The site on this target, a KaiC-like domain-containing protein from a Candidatus Woesearchaeota archaeon, posed a problem of mixed chemistry. Its few nonpolar side chains lay among many carboxylates and amides, so a binder had to cover the former without stranding the latter away from water. The starting design was a 63-residue minibinder with two helices. All structures and binding outcomes here were computed, with no experimental measurement behind them.

Target sequence: MEEHLRKKIEEVPKKGVILFICSPDRYNETRNFILKIWTETFSKRGIYLSLNRPYENLIQNFSQSKIDHSQLFFLDNVSRSESDVDNCYFLGSDLKKLHLSLCSSVKEKSPDFMLMDSLNDLFLEDENRAKKLLEEYIKKAKVNEINGLILLIKEPIIDEIIDVHKQDIDNVVEVY

Starting binder sequence: SRAQRRRKLLLARIIFRRVAANIRAFRREHPNPNTPYGKLERRELRQSKARMLRRAAELLAAA

Predicted complex (target, then binder):
Amino acid sequence: MEEHLRKKIEEVPKKGVILFICSPDRYNETRNFILKIWTETFSKRGIYLSLNRPYENLIQNFSQSKIDHSQLFFLDNVSRSESDVDNCYFLGSDLKKLHLSLCSSVKEKSPDFMLMDSLNDLFLEDENRAKKLLEEYIKKAKVNEINGLILLIKEPIIDEIIDVHKQDIDNVVEVY
Amino acid sequence: SRAQRRRKLLLARIIFRRVAANIRAFRREHPNPNTPYGKLERRELRQSKARMLRRAAELLAAA
């Protein structure tokens, strides 16, 4: 099962917009495989957009899981810290600041990929802002030719989001 | 419309289930929640719960 999942993710093209839909119990495993494959197997540099976990908790989790996060720059939309650090911009749940910081980090870091993790809770909190963020993320990835990865947990409402963007999503990978 | 009303009620139900699931997930990941990382995630969980429940109340009122 683990080898099958790894191969499935490894075979995904390292370009375009890719949607990963996973069951809740496979979420951490899927995220970790994505990161290991992109950063370690294919030596890609990325921007990690966290919509649900503070940067410091991500770093601890990645260290415990032996994920090399040195190839990642972080956008933290969760923490209330106001002081940026070398590897992270703290956005304070401000979507306007997120847009500006995404633009500047793309320009400054020249990433090979981006990972949006995950839109589920934001969509439930504020549907219109989540839809706007997703639209902007996909456009940014396409305009800058960045491999735009989107990680979502399977829920009934997710099909609605997929339908709206199906022409802009190049691959869908389901992990159940 | 009637379809929009049904969607609002469905979303509210999904929100309540997600809040409960997020609390259960936190408890699984932090059996001792009084670590620095446990305290940080609890604070963020609490804030997310407040935003979600406010949204659910708005959806129910508008339905």
């Amino acid at each position: 099962m683990e080898e099958h999942l790894r191969k499935k993710i490894e075979e995904v093209p390292k370009k375009g917009v890719i949607l990963f839909i996973c069951s809740p119990d496979r979420y951490n495993e899927t995220r970790n495989f994505i990161l290991k494959i992109w950063t370690e197997t294919f030596s890609k540099r990325g921007i990690y957009l966290s919509l649900n976990r503070p940067y410091e908790n991500l770093i601890q989790n990645f260290s415990q899981s032996k994920i090399d996060h040195s190839q990642l720059f972080f956008l933290d939309n969760v923490s209330r810290s106001e002081s940026d650090v070398d590897n992270c911009y703290f956005l304070g749940s401000d979507l306007k600041k997120l847009h500006l910081s995404l633009c500047s980090s793309v320009k400054e870091k020249s990433p090979d990929f981006m990972l949006m993790d995950s839109l589920n809770d934001l969509f439930l909190e504020d549907e219109n802002r989540a839809k706007k963020l997703l639209e902007e993320y996909i456009k940014k990835a396409k305009v800058n030719e960045i491999n735009g990865l989107i990680l979502l947990i399977k829920e009934p409402i997710i099909d609605e989001i997929i339908d709206v963007h199906k022409q802009d999503i190049d691959n869908v990978v389901e992990v159940y | 419309s009637r379809a929009q009303r049904r969607r609002k009620l469905l979303l509210a139900r999904i929100i309540f289930r997600r809040v409960a699931a997020n609390i259960r997930a936190f408890r699984r990941e932090h059996p001792n929640p009084n670590t620095p990382y446990g305290k940080l995630e609890r604070r963020e969980l609490r804030q997310s719960k407040a935003r979600m429940l406010r949204r659910a109340a708005e959806l129910l009122a508008a339905a």

## Round 1: positions 29 and 52

There was reason to expect that the binder edits Glu29Arg and Met52Ser would make binding much weaker. Glu29 had formed a salt bridge with target Arg53, and Met52 had rested against target Asp121 and Glu125. The variant could not be placed reliably, so charge repulsion and lost packing were only plausible explanations. The starting design remained the running best.

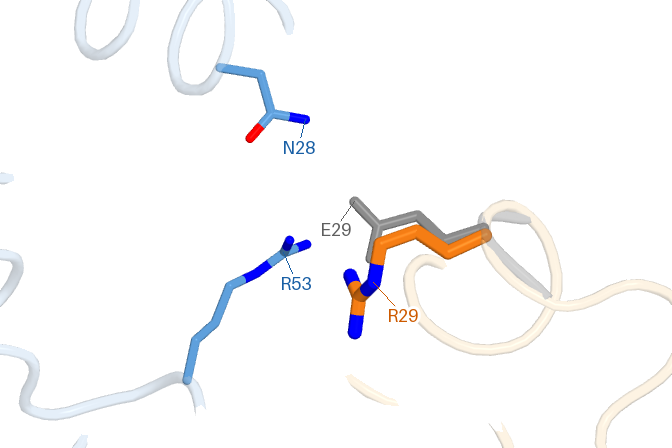
Glu29Arg near target Asn28 and Arg53, overlaid on the earlier pose, with the old side chain gray, the new one orange and target residues blue. Only one of the repeated predictions is pictured each time, with dashes for its possible hydrogen bonds; the text goes by what most predictions agree on, which may be fewer bonds.

## Round 2: positions 14 and 37

With Ile14Lys and Tyr37Asn, predicted binding deteriorated sharply. Ile14 had covered target Leu124 and Pro156, while Tyr37 had lain along target Glu56, Asn57 and Gln60. No dependable pose emerged, although the edits may have removed useful nonpolar surface from both helices.

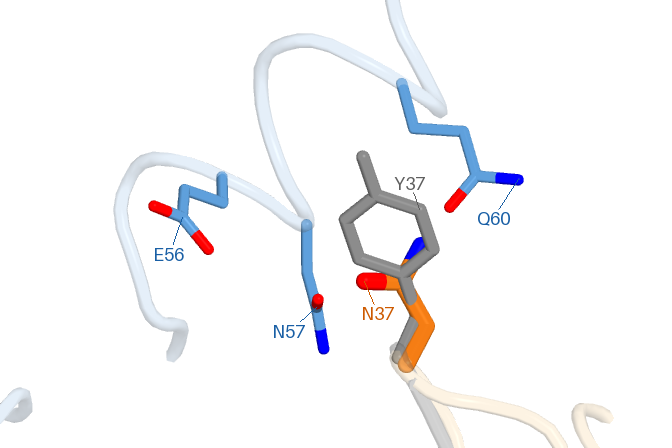
Tyr37Asn overlaid on the earlier pose, near target Glu56, Asn57 and Gln60.

## Round 3: positions 15, 37 and 44

Relative to the running best, Ile15Lys, Tyr37Arg and Glu44Asp greatly weakened the predicted association. Ile15 had contacted target Leu124, Tyr37 the helix bearing target Gln60, and Glu44 target Val78. Placing charges at two packing positions may have been costly, but the binding mode was again unresolved.

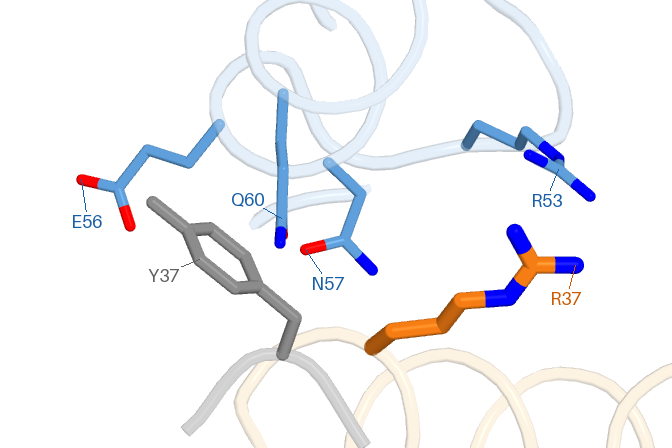
Tyr37Arg overlaid on the earlier pose, near target Arg53, Glu56, Asn57 and Gln60.

## Round 4: positions 10 and 52

The Leu10Trp and Met52Leu variant was predicted to bind better and became the running best. Leu10 had made no consistent contact, whereas Trp10 reached target Pro156 and Ile157, nonpolar partners well suited to a broad indole ring. Leu52 only grazed target Asp121 and Glu125, against which methionine had packed.

Binder Tyr37 also gained contacts with target Asn61 and Gln64, while binder Leu11 loosened against target Ile157. The tryptophan offered the more obvious explanation, but neither edit was tested alone.

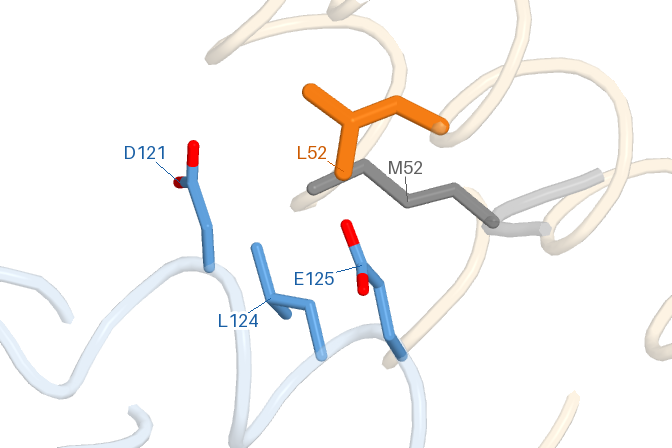
Met52Leu beside target Asp121, Leu124 and Glu125.

## Round 5: positions 11 and 28

Leu11Phe and Arg28Gln were expected to leave binding about as strong as before, and were not kept. Phe11 packed against target Phe123 and Leu124, whereas leucine had only brushed the surface. Gln28 gave up a marginal contact with target Asp25. Binder Arg55 lost its hydrogen bonds to the target backbone, so gains and losses may have cancelled.

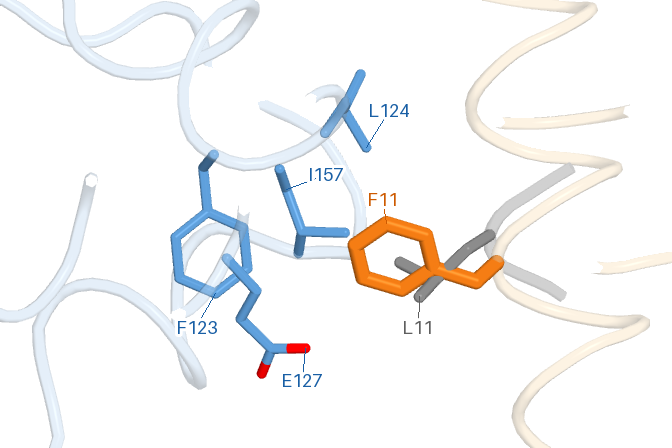
Leu11Phe among target Phe123, Leu124, Glu127 and Ile157.

## Round 6: positions 28 and 40

For Arg28Gln with Leu40Phe, computed binding fell far below the running best. Position 28 remained at the fringe of target Asp25. Leu40 had fitted against target Glu56 and Gln60, with a backbone hydrogen bond to target Asn57. Phe40 lost that bond and instead met target Pro54 and Asn57. Because Arg28Gln had been tolerated in round 5, the ring was the likelier cause.

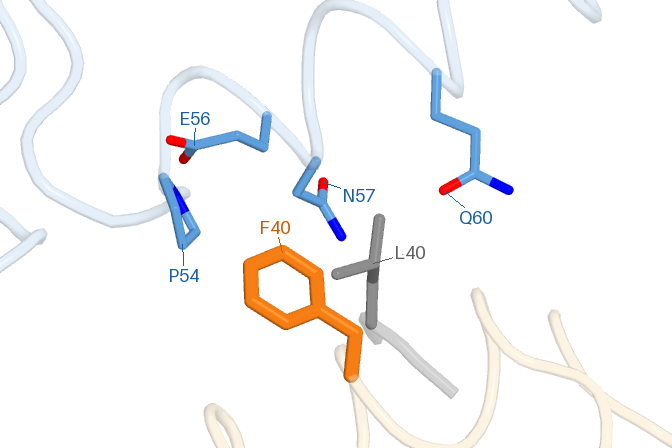
Leu40Phe near target Pro54, Glu56, Asn57 and Gln60.

## Round 7: positions 29 and 40

Glu29Asp and Leu40Tyr markedly weakened the modelled association. The shorter Asp29 no longer made the hydrogen bond that glutamate had formed with target Asn28. Tyr40 preserved the packing against target Glu56 and Gln60 but lacked the backbone bond to target Asn57. Either loss could have contributed.

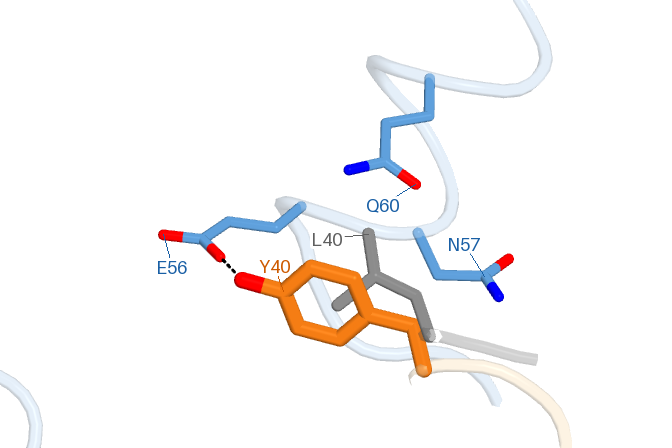
Leu40Tyr beside target Glu56, Asn57 and Gln60.

## Round 8: positions 51 and 52

The Arg51Lys and Leu52Ala variant was predicted to bind worse. Lys51 retained the salt bridge to target Glu125, while Ala52 lost leucine's light contact with target Asp121 and Glu125. Preserving the charge was therefore insufficient. Arginine's broader hydrogen-bonding group or leucine's bulk may have mattered.

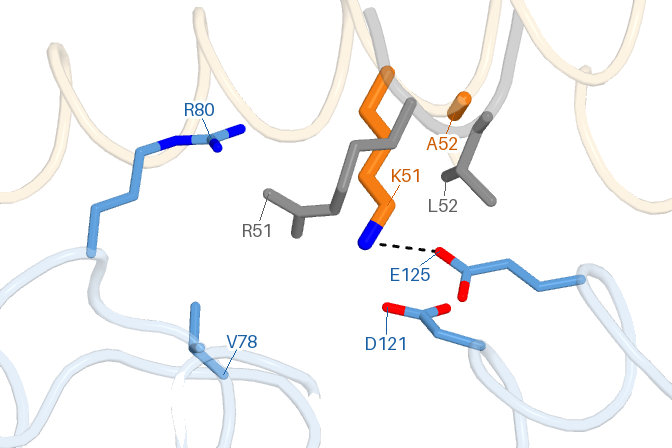
Arg51Lys and Leu52Ala near target Val78, Arg80, Asp121 and Glu125.

## Round 9: positions 40 and 51

There was reason to expect far weaker binding from Leu40Asn and Arg51Tyr. The edits removed a nonpolar side chain from beside target Glu56 and Gln60, and the positive charge that had paired with target Glu125. No reliable pose was obtained to show which mattered more.

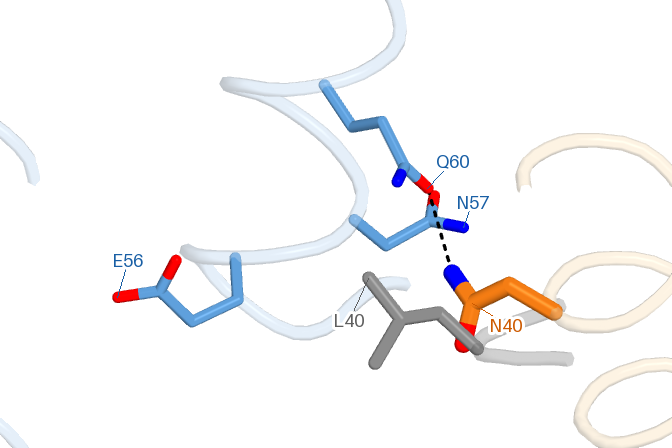
Leu40Asn near target Glu56, Asn57 and Gln60.

## Round 10: positions 10, 37 and 48

With Trp10Met, Tyr37Phe and Ser48Trp, predicted binding deteriorated severely. Met10 only skimmed target Ile157, abandoning tryptophan's coverage of that residue and target Pro156. Phe37 kept its packing but had no hydroxyl to bond with target Asn61. Trp48 gained a hydrogen bond to target Asp121, which serine had scarcely reached, but this apparently did not compensate.

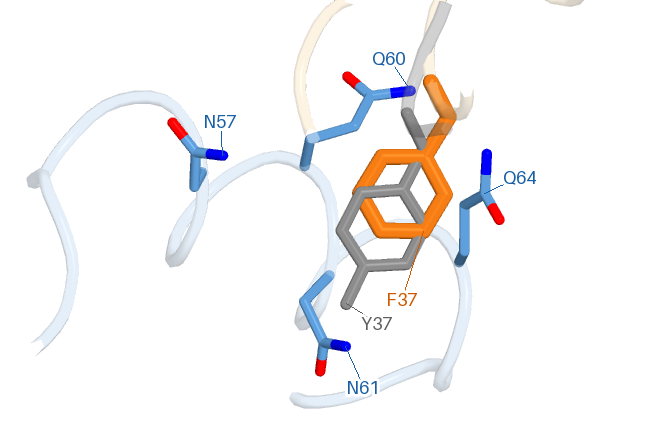
Tyr37Phe beside target Asn57, Gln60, Asn61 and Gln64.

## Round 11: positions 14, 40 and 44

Relative to the running best, Ile14Ala, Leu40Phe and Glu44Ile weakened the computed association. Ala14 kept only a trace of isoleucine's contact with target Leu124, Pro156 and Ile157. Phe40 packed against the target but again lacked the backbone bond to target Asn57. Ile44 added that asparagine to its existing partner, target Pro54. The added packing seemingly failed to offset the losses.

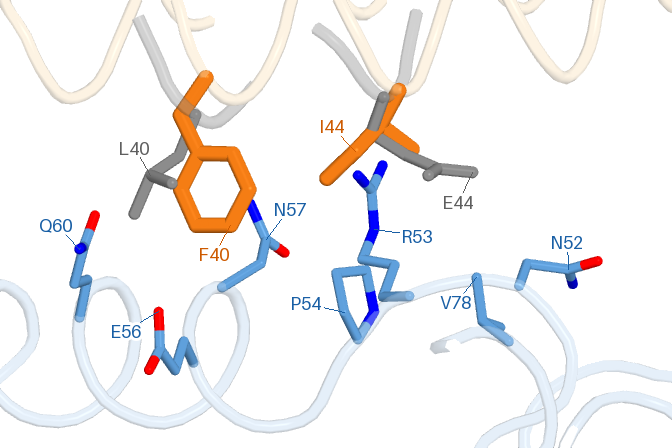
Leu40Phe and Glu44Ile near target Asn52, Arg53, Pro54, Glu56, Asn57, Gln60 and Val78.

## Round 12: positions 11 and 18

The Leu11His and Arg18Asn variant bound far worse in the prediction. His11 gained a hydrogen bond to the backbone of target Leu124 and packed against target Ile157. Arg18 had formed salt bridges with target Asp121 and Glu155, whereas Asn18 bonded only to the glutamate and leaned on target Leu124. Leaving the aspartate without this partner may have been costly.

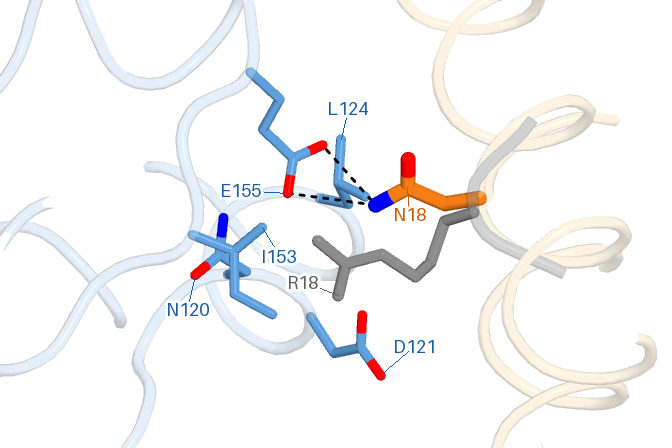
Arg18Asn near target Asn120, Asp121, Leu124, Ile153 and Glu155.

## Round 13: positions 14, 37 and 60

Ile14Thr, Tyr37Leu and Leu60Glu were expected to make binding much weaker. Threonine offered less nonpolar surface to the patch around target Pro156, and leucine could not reproduce tyrosine's hydrogen bond to target Asn61. Binder Leu60 had no regular target contact. The pose was uncertain, leaving the cause unassigned.

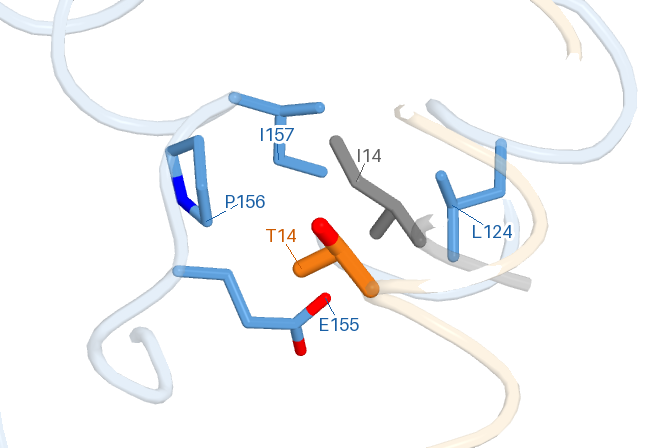
Ile14Thr overlaid on the earlier pose, near target Leu124, Glu155, Pro156 and Ile157.

## Round 14: positions 37 and 52

For Tyr37Ile and Leu52Phe, modelled binding declined. Ile37 contacted target Glu56 and Gln60, giving up tyrosine's hold on target Asn61 and Gln64. Phe52 packed more extensively than leucine, against target Asp121, Leu124 and Glu125. However, binder Ile14 left target Pro156 and binder Arg51 approached the like-charged target Arg80, suggesting a less favorable seating.

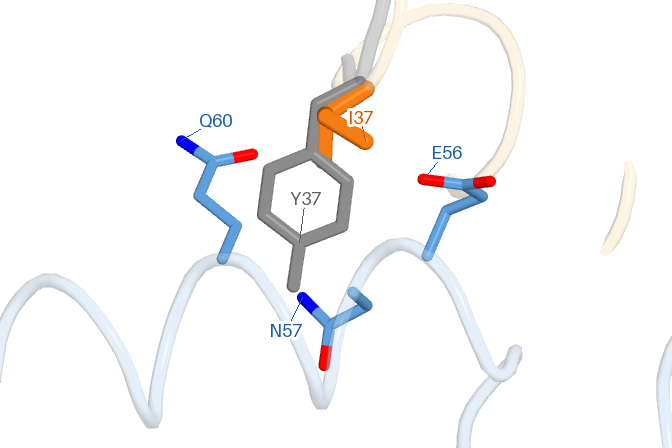
Tyr37Ile near target Glu56, Asn57 and Gln60, with the earlier binder overlaid on the new pose.

## Round 15: positions 14 and 18

Ile14Gln and Arg18His strengthened the predicted association, and both were carried forward. Gln14 kept only target Pro156 among isoleucine's partners. His18 replaced the salt bridges with hydrogen bonds to target Asp121 and Glu155, and packed against target Leu124 and Glu155. Unlike asparagine in round 12, it engaged both acids, suggesting that a compact ring could serve in place of arginine. Binder Ser48 also gained a hydrogen bond to target Asp121.

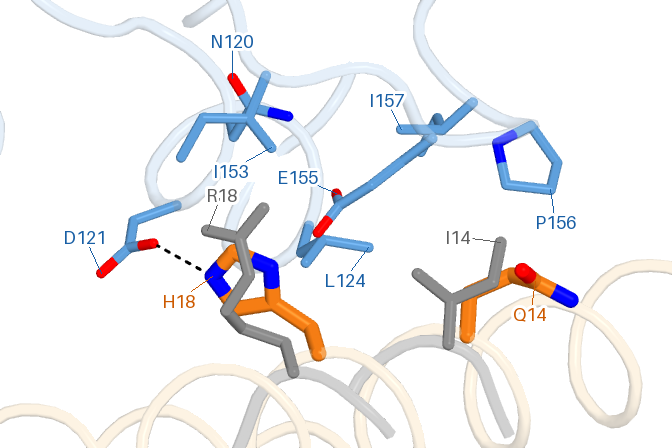
Arg18His and Ile14Gln near target Asn120, Asp121, Leu124, Ile153, Glu155, Pro156 and Ile157.

## Round 16: positions 14 and 44

The Gln14Ile and Glu44Asn variant was predicted to bind no differently, so the running best stood. Ile14 regained target Leu124. Asn44 stayed against target Pro54 and added a hydrogen bond to the backbone of target Asn52. Unless these edits offset each other, the result pointed to His18 as the main contributor in round 15.

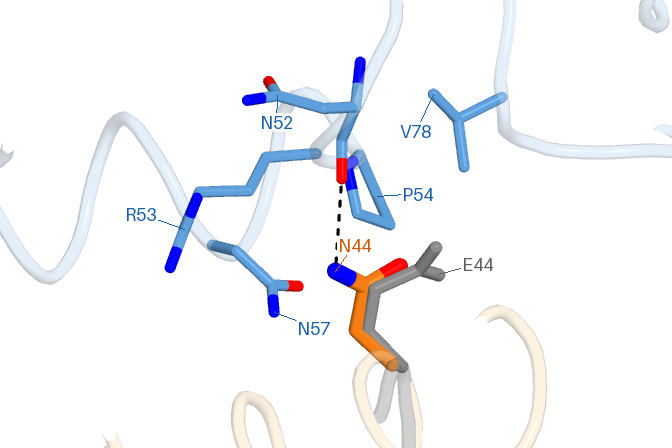
Glu44Asn near target Asn52, Arg53, Pro54, Asn57 and Val78.

## Round 17: positions 7, 28 and 40

There was reason to expect that Arg7Ser, Arg28Phe and Leu40Val would weaken binding greatly. Ser7 forfeited the salt bridges with target Glu127 and Glu160, while Phe28 rested on target Asp25 as arginine had. The shorter Val40 kept only its packing against target Asn57, and binder Glu41 lost its hydrogen bond to that residue. Both helices thus appeared less well anchored.

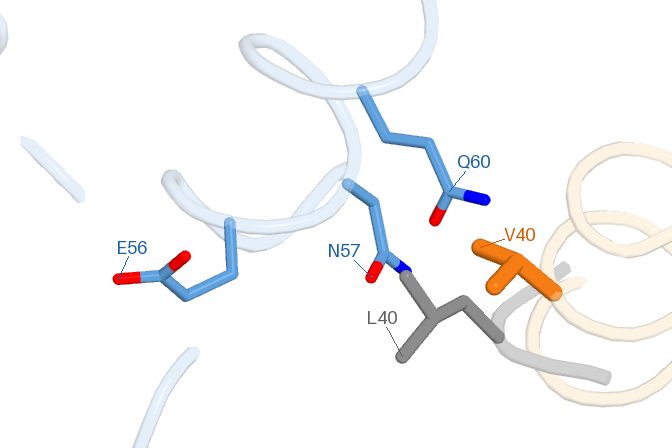
Leu40Val beside target Glu56, Asn57 and Gln60.

## Round 18: positions 29, 40 and 51

With Glu29Leu, Leu40His and Arg51Asn, computed binding deteriorated steeply. Position 29 remained in marginal contact with target Asn28. His40 exchanged target Glu56 and Gln60 for target Pro54 and lost the backbone bond to target Asn57. The short, neutral Asn51 could not sustain the salt bridge with target Glu125. The latter two changes were the more probable causes.

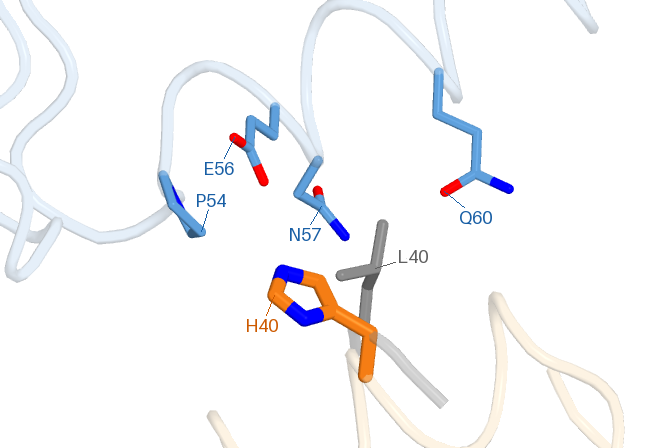
Leu40His near target Pro54, Glu56, Asn57 and Gln60.

## Round 19: positions 37, 44 and 48

Relative to the running best, Tyr37Leu, Glu44Asn and Ser48Thr strengthened the predicted association and were kept. Leu37 retained tyrosine's packing against target Gln60, Asn61 and Gln64. Asn44 again bonded to the backbone of target Asn52, while Thr48 lost serine's hydrogen bond to target Asp121.

These contacts did not readily explain the gain, since Glu44Asn had brought no evident benefit in round 16. Leu37 had also appeared in the much poorer round 13 variant, suggesting that its effect depended on the surrounding sequence.

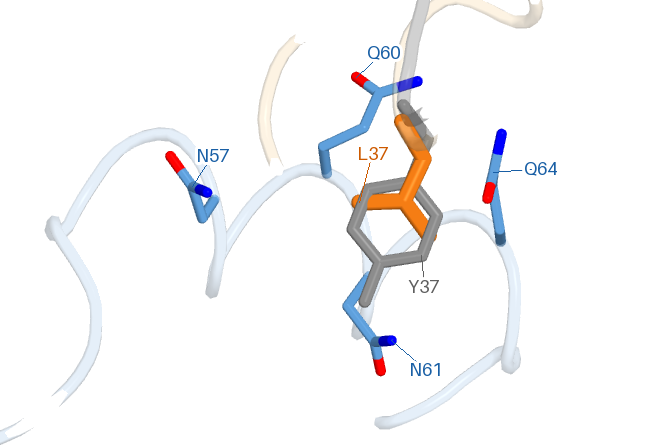
Tyr37Leu beside target Asn57, Gln60, Asn61 and Gln64.

## The final design

The round 19 variant was the best overall, with a confidently modelled interface and far better predicted binding than the start. It carried Leu10Trp, Ile14Gln, Arg18His, Tyr37Leu, Glu44Asn, Ser48Thr and Met52Leu.

Final binder sequence: SRAQRRRKLWLARQIFRHVAANIRAFRREHPNPNTPLGKLERRNLRQTKARLLRRAAELLAAA

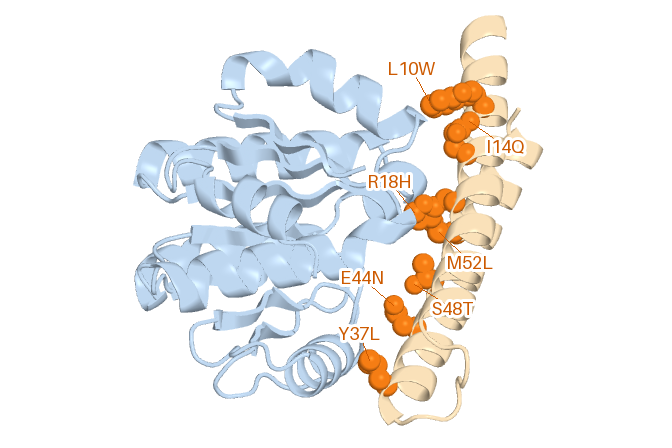
The final complex, with the target pale blue, the binder pale orange and side chains that differ from the start as orange spheres.

## What the predictions favored

On the first binder helix, the predictions favored a large aromatic at position 10 over target Pro156 and Ile157, and histidine at 18 engaging both target Asp121 and Glu155. Glutamine or isoleucine served at 14. The best design also kept Ile15 against target Leu124, and Arg7 paired with target Glu127 and Glu160.

On the second helix, they favored leucine at 40, beside target Glu56, Asn57 and Gln60. Every replacement there, whether aromatic, polar or smaller, belonged to a poorer variant. Position 37 suited leucine or tyrosine lying along target Gln60, Asn61 and Gln64. Binder Glu41 complemented target Arg53, Asn44 reached the target backbone, and Arg51 and Leu52 met target Glu125.

The changes to avoid were small side chains at binder positions 14 and 52, lysine or arginine at 14, 15 and 37, and removal of arginine at 7 or 51. Because edits always came in groups, these preferences remained inferences, and added contacts alone did not ensure better predicted binding.